Side-chain replacements in a nanobody designed against an IrrE N-terminal-like domain-containing protein

Target sequence: MFKTPYITEVNILGTKVPVTVSEWKCNQEEADGLCIDTHIYLKEVYDDYEHFRRCLTHECFHALCEILGCQLDIHMEETLAHCVSLFFTQNQLVTSGET

Starting nanobody (VHH) sequence: QVQLVESGGGLVQAGGSLRLSCAVSGRTDRIYVTGWFRQAPGKEREFVAGIRIIGDRTYVADSAKGRFTISRDNAKNSVYLQMDSLKPEDTALYYCAAGKTRALYEFQDEGNVDYWGQGTQVTVSS

Computed backbone of the complex, before any changes:
């Protein structure tokens, strides 16, 4: 069991995309995460850290598409969001080592 | 441009069934939710049912719950409303609707509908 950390926004291509943690909003849509009008919604609790990362990354991909004005077919966008989220979950990419 | 074409309306006796169809065409790549609204004479247009294209999540208004079922056929780009146990108060002009929102719950508000069909009449006689 992994509790969603304090988070209010993410930076996507220089745009601050708001994040709201709302179990209710996610449950109304029967979804583990949402991106609506370039606003990300997350659950309060996930199965584990990897589940949380997949959901956040998935919604960030939707927000990225909205910011870029991409005209992807929604099935293709969903497939790509899934694939990208799996890629980041399965790999530990190099990040800045600074604190 | 998105076009919504309804069919399947008609006259039916109380207790009967009808199946409405809506063919969705044009630039559909950003349509996430489709569904049905209805408007009886002299009344406000009201939500009947909606379906989210990704995952096929459905939501049916309380007045129709247990009697109406919404579904879709992705290959035909079509959405259907199966109406069973029809009552005279179901008499209305039924509109197919589509939205760019990913939130099916918010689609109940017609302000979040982006495209409308022209409507198909359903008349339920007693």

The site on the target comprises helical residues (Trp24, Lys25, Gln28, Glu29, His62, Glu66, Ile74, His75, Glu77, Glu78), strand residues (Cys35, Ile36) and loop residues (Glu30, Gln71, Leu72, Asp73). Numbering is sequential along each chain rather than by an antibody scheme. All structures and binding effects described here come from computation, not measurement. Each mutant carries one replacement in the binder and is compared with the parent, the best design up to that point.

It would seem that Tyr105Phe, in CDR3, leaves predicted affinity about where it was. Both rings rest against the target's Gln28, and both residues form a backbone hydrogen bond with its Glu29, so the hydroxyl appears dispensable. The parent keeps Tyr105.

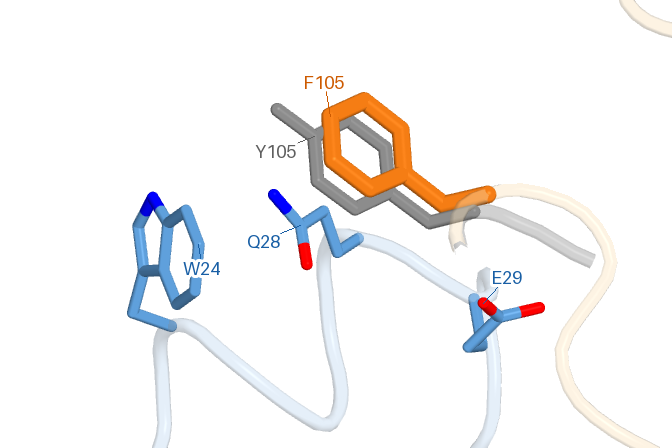
Tyr105Phe beside target Trp24, Gln28 and Glu29, with the old side chain gray, the new one orange and target residues blue. Each close-up shows one of several predicted models, with close polar atoms joined by dashes; a bond that most other predictions lack is treated as absent in the text.

What Arg30Asn, in CDR1, is predicted to do to binding is weaken it greatly. The arginine hydrogen-bonds to the backbone of target Leu72 and forms a salt bridge with Glu77. The mutant cannot be placed reliably on the target, plausibly because asparagine has neither the reach nor the charge for these contacts. Arg30 stays.

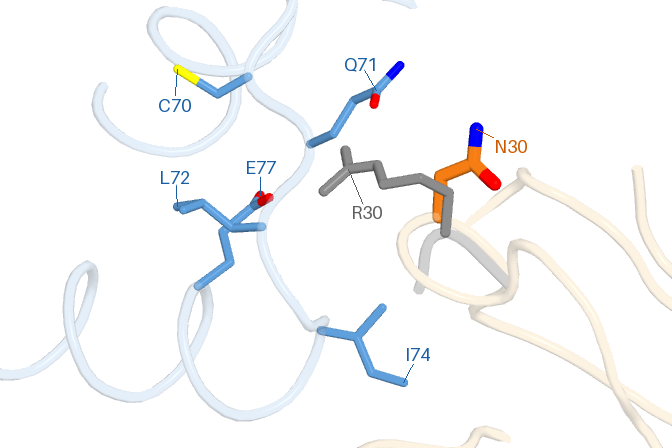
Arg30Asn with target Gln71, Leu72, Ile74 and Glu77.

There is reason to expect that Ile54Lys, in CDR2, makes binding weaker. The isoleucine lies against target Ile74, His75 and Glu78, whereas the mutant's position is uncertain. Although lysine could in principle pair with Glu78, this patch seems to prefer a branched, nonpolar side chain. Ile54 is retained.

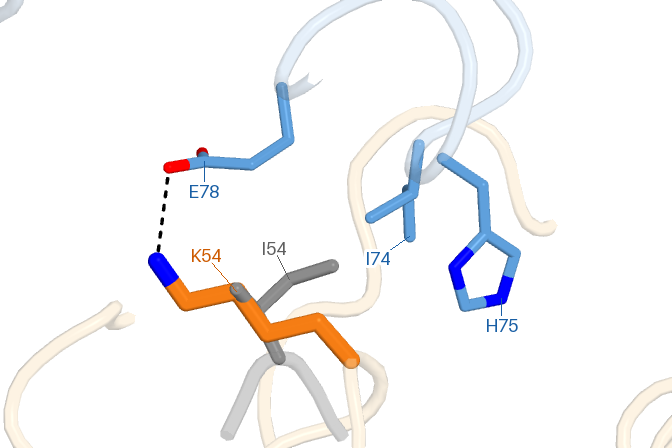
Ile54Lys with target Ile74, His75 and Glu78.

The Arg30Tyr mutant is predicted to bind less tightly than the parent and is set aside. No dependable model of its complex emerges. Tyrosine is large and can donate a hydrogen bond, but like asparagine it cannot form the salt bridge with target Glu77, suggesting that the charge matters.

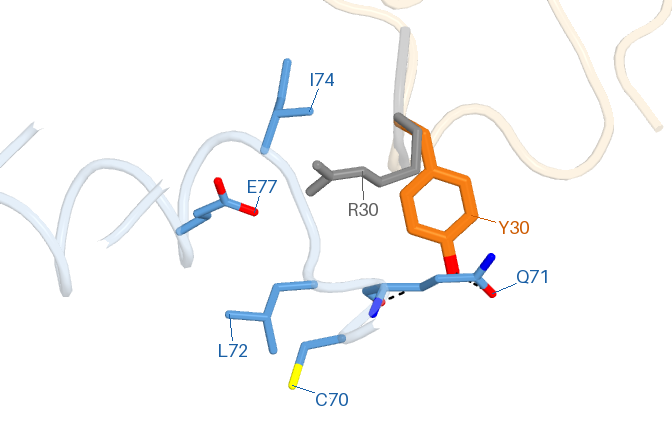
Arg30Tyr with target Gln71, Leu72, Ile74 and Glu77.

It would seem that Leu104Phe, in CDR3, leaves computed affinity lower. The leucine engages target Glu29 through a backbone hydrogen bond, which phenylalanine could also make, yet the mutant settles into no trustworthy arrangement. The contacts do not explain the loss, and the parent is unchanged.

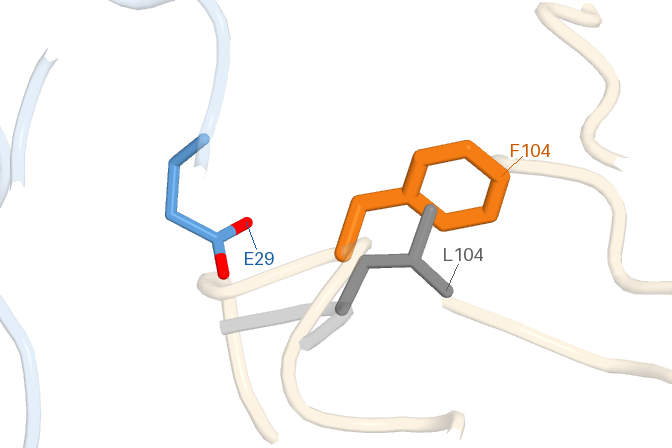
Leu104Phe with target Glu29.

What Ile31Val, in CDR1, does to modelled binding is leave it much as it is. Either side chain only grazes target Ile74, so removing a methyl group presumably costs little. Ile31 is kept.

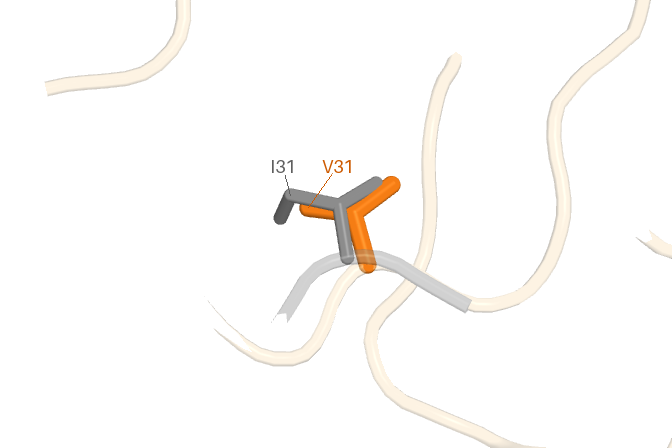
Ile31Val, with no target residue near enough to be drawn.

There is reason to expect that Glu106Leu, in CDR3, makes binding neither stronger nor weaker. A salt bridge with target Lys25 gives way to a glancing contact with Ile36. The bridge may contribute little on balance, as is common for ion pairs that compete with water. Glu106 remains.

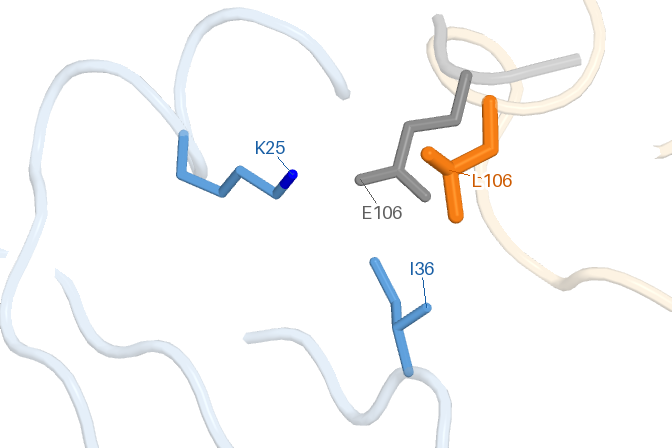
Glu106Leu with target Lys25 and Ile36.

The Leu104Tyr mutant is predicted to bind more tightly than the parent and takes its place. The backbone hydrogen bond with target Glu29 persists. Elsewhere, binder Arg52 loses its salt bridge and hydrogen bond with Glu29, binder Ile54 leaves target His75, and binder Glu106 approaches the like-charged Glu29. These changes look unfavorable and do not account for the gain.

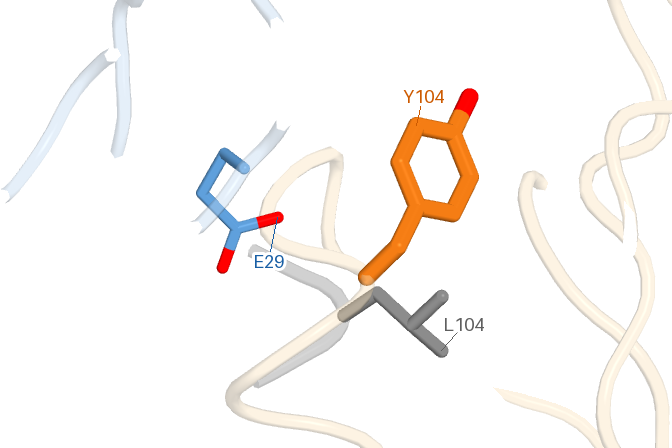
Leu104Tyr with target Glu29.

It would seem that Tyr104Lys leaves predicted affinity far lower. The parent has its backbone bond to target Glu29, but how the mutant would sit on the target is unresolved. Nearby acidic residues evidently do not guarantee a place for a positive charge, and lysine may be costly to shield from water here. Tyr104 is carried on.

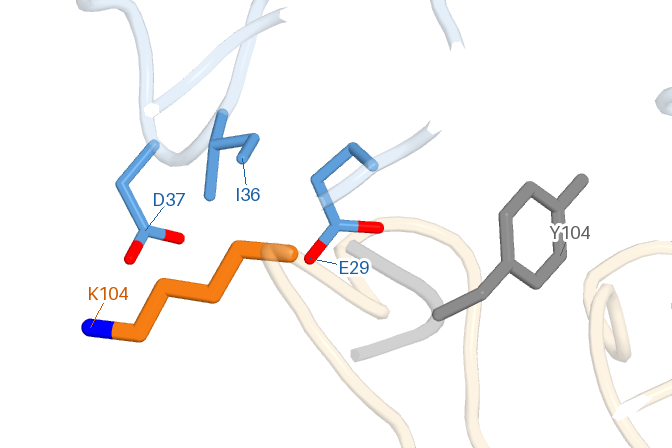
Tyr104Lys laid onto the parent's pose, with target Glu29, Ile36 and Asp37.

What Tyr32Trp, in CDR1, is expected to do to binding is strengthen it. Tyrosine packs against target Ile74, while tryptophan covers both Ile74 and Glu77, and binder Ile54 regains contact with target His75. The broader indole ring probably fills the space against this helical surface more completely. This mutant becomes the parent.

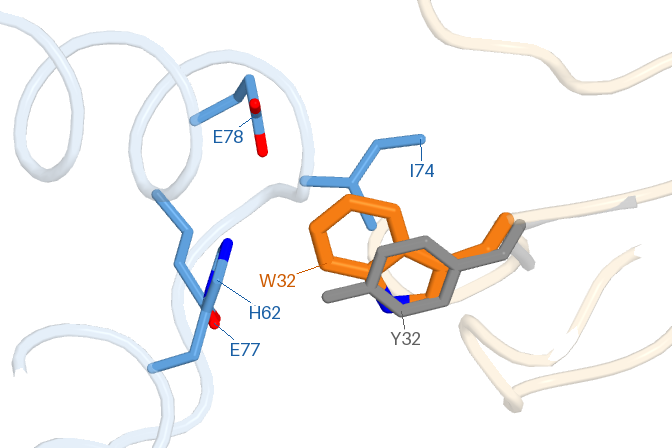
Tyr32Trp with target His62, Ile74, Glu77 and Glu78.

There is reason to expect that Asp29Tyr, in CDR1, makes binding much weaker. The aspartate rests on target Asp73 and shares a backbone-to-backbone hydrogen bond with Ile74; tyrosine gives up both and lies against Gln71. Binder Arg30 gains a salt bridge with target Glu66 but loses its contact with Gln71 and its bond to the Leu72 backbone. The bulky ring may pull the loop out of register. Asp29 stays.

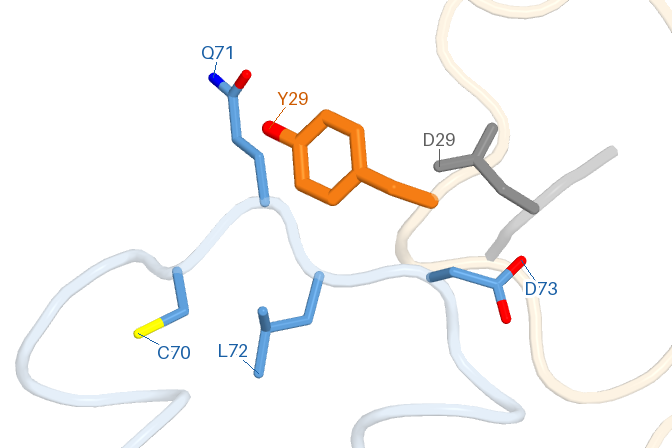
Asp29Tyr with target Gln71, Leu72 and Asp73.

The Tyr105His mutant is predicted to bind about as well as the parent, which is retained. Histidine preserves the packing on target Gln28 and the backbone bond with Glu29, adds a hydrogen bond to Gln28, and loses the packing that tyrosine now has on Glu29. As with phenylalanine, a ring beside Gln28 appears sufficient.

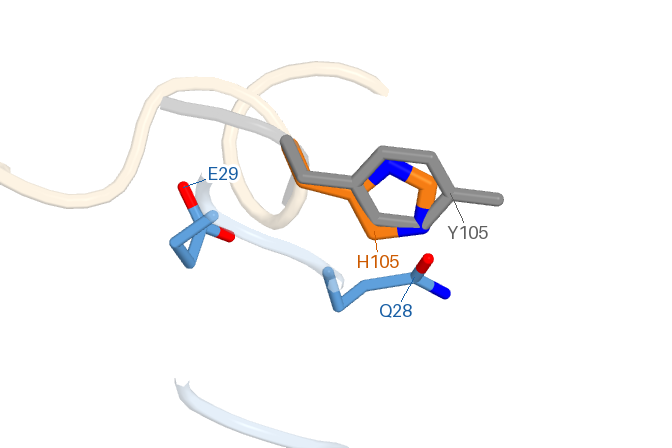
Tyr105His with target Gln28 and Glu29.

It would seem that Tyr104Phe leaves modelled affinity lower, and it is not adopted. Phenylalanine keeps the backbone bond and also packs against target Glu29, with which binder Arg52 recovers its salt bridge. However, the bridges from binder Arg57 to target Glu30 and from binder Glu106 to target Lys25 break, and binder Tyr105 leaves Gln28. Glu106 moves against target Ile36 and near the like-charged Asp37. This rearrangement may outweigh the new contacts, though why losing a hydroxyl causes it is unclear.

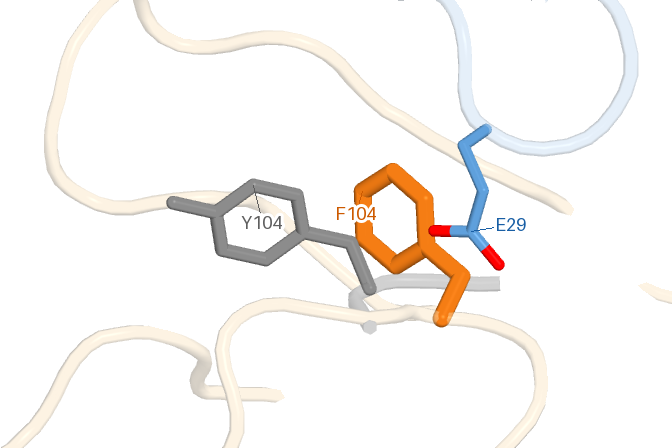
Tyr104Phe with target Glu29.

What Trp32Arg is predicted to do to binding is weaken it. Arginine still touches target Ile74 and trades packing on Glu77 for a salt bridge. Binder Arg30 meanwhile loses its own bridge to Glu77 and its bond to the Leu72 backbone. The two arginines appear to compete for one carboxylate, and the broad ring surface is gone as well. Trp32 is kept.

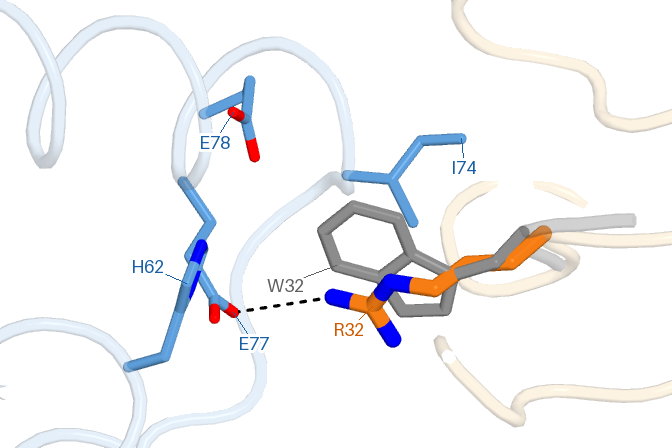
Trp32Arg with target His62, Ile74, Glu77 and Glu78.

There is reason to expect that Glu106Arg makes binding far weaker. In the parent, the glutamate pairs with target Lys25 and makes a backbone hydrogen bond with Glu29, despite their like charges. The mutant yields no credible bound structure. Since leucine is tolerated in an earlier parent, repulsion from Lys25 or arginine's length is a likelier cause than the missing bridge. Glu106 remains.

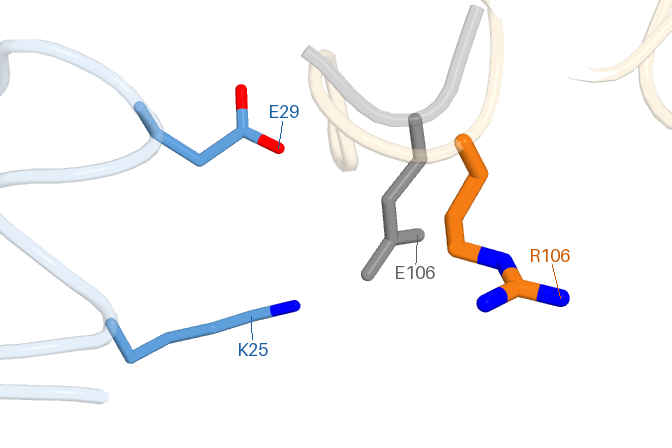
Glu106Arg laid onto the parent's pose, with target Lys25 and Glu29.

The Tyr104Val mutant is predicted to bind more tightly than the parent and is adopted. Valine maintains the backbone bond with target Glu29. Binder Trp32 now reaches target His62, and binder Arg57 bonds to the Gln28 backbone and packs on Glu29. Binder Tyr105 stops packing on Glu29, and binder Glu106 withdraws from it, losing a backbone bond but also a like-charge contact. Valine may let its neighbors settle better, although size alone cannot explain this position, since tyrosine fares better than leucine.

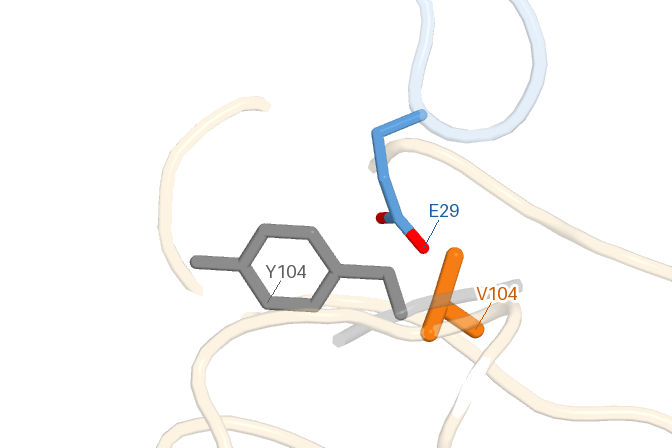
Tyr104Val with target Glu29.

The best design overall differs from the start by Tyr32Trp and Leu104Val. Its interface is modelled with confidence, and it is predicted to bind far better than the starting nanobody.

Final nanobody sequence: QVQLVESGGGLVQAGGSLRLSCAVSGRTDRIWVTGWFRQAPGKEREFVAGIRIIGDRTYVADSAKGRFTISRDNAKNSVYLQMDSLKPEDTALYYCAAGKTRAVYEFQDEGNVDYWGQGTQVTVSS

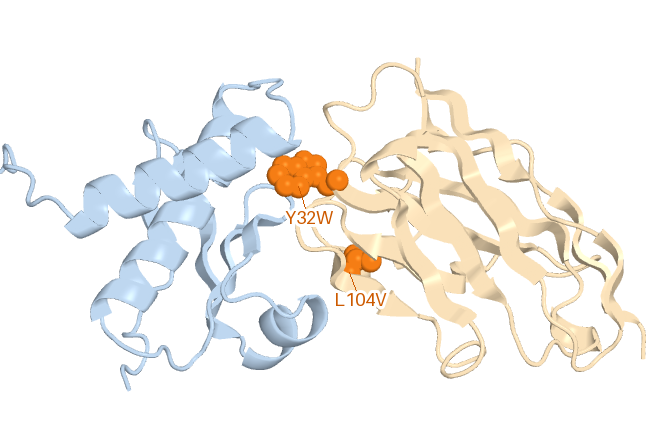
The final complex, with the target pale blue, the binder pale orange and the side chains that differ from the start as orange spheres.

Against this target, the predictions favor arginines placed to meet particular acidic residues, together with nonpolar packing around Ile74. In CDR1 they favor Asp29, whose backbone pairs with target Ile74; Arg30, which reaches Glu77 and the Leu72 backbone; and the broad ring of Trp32 over His62, Ile74 and Glu77. In CDR2, nonpolar Ile54 suits target Ile74, His75 and Glu78. Binder Arg52, Arg57 and Arg102 form salt bridges with target Glu29, Glu30 and the Glu66/Glu77 pair, respectively, but are never varied, so their importance is inferred from contacts alone.

In CDR3, the predictions favor backbone bonds from positions 104 and 105 to target Glu29, with valine the best residue tried at 104 and tyrosine, phenylalanine or histidine serving at 105. Position 31 accepts isoleucine or valine, and 106 accepts glutamate or leucine. They disfavor tyrosine at 29, uncharged replacements for Arg30 and phenylalanine at 104. Despite the acidity of the site, they also disfavor every new positive charge tried, at binder positions 32, 54, 104 and 106.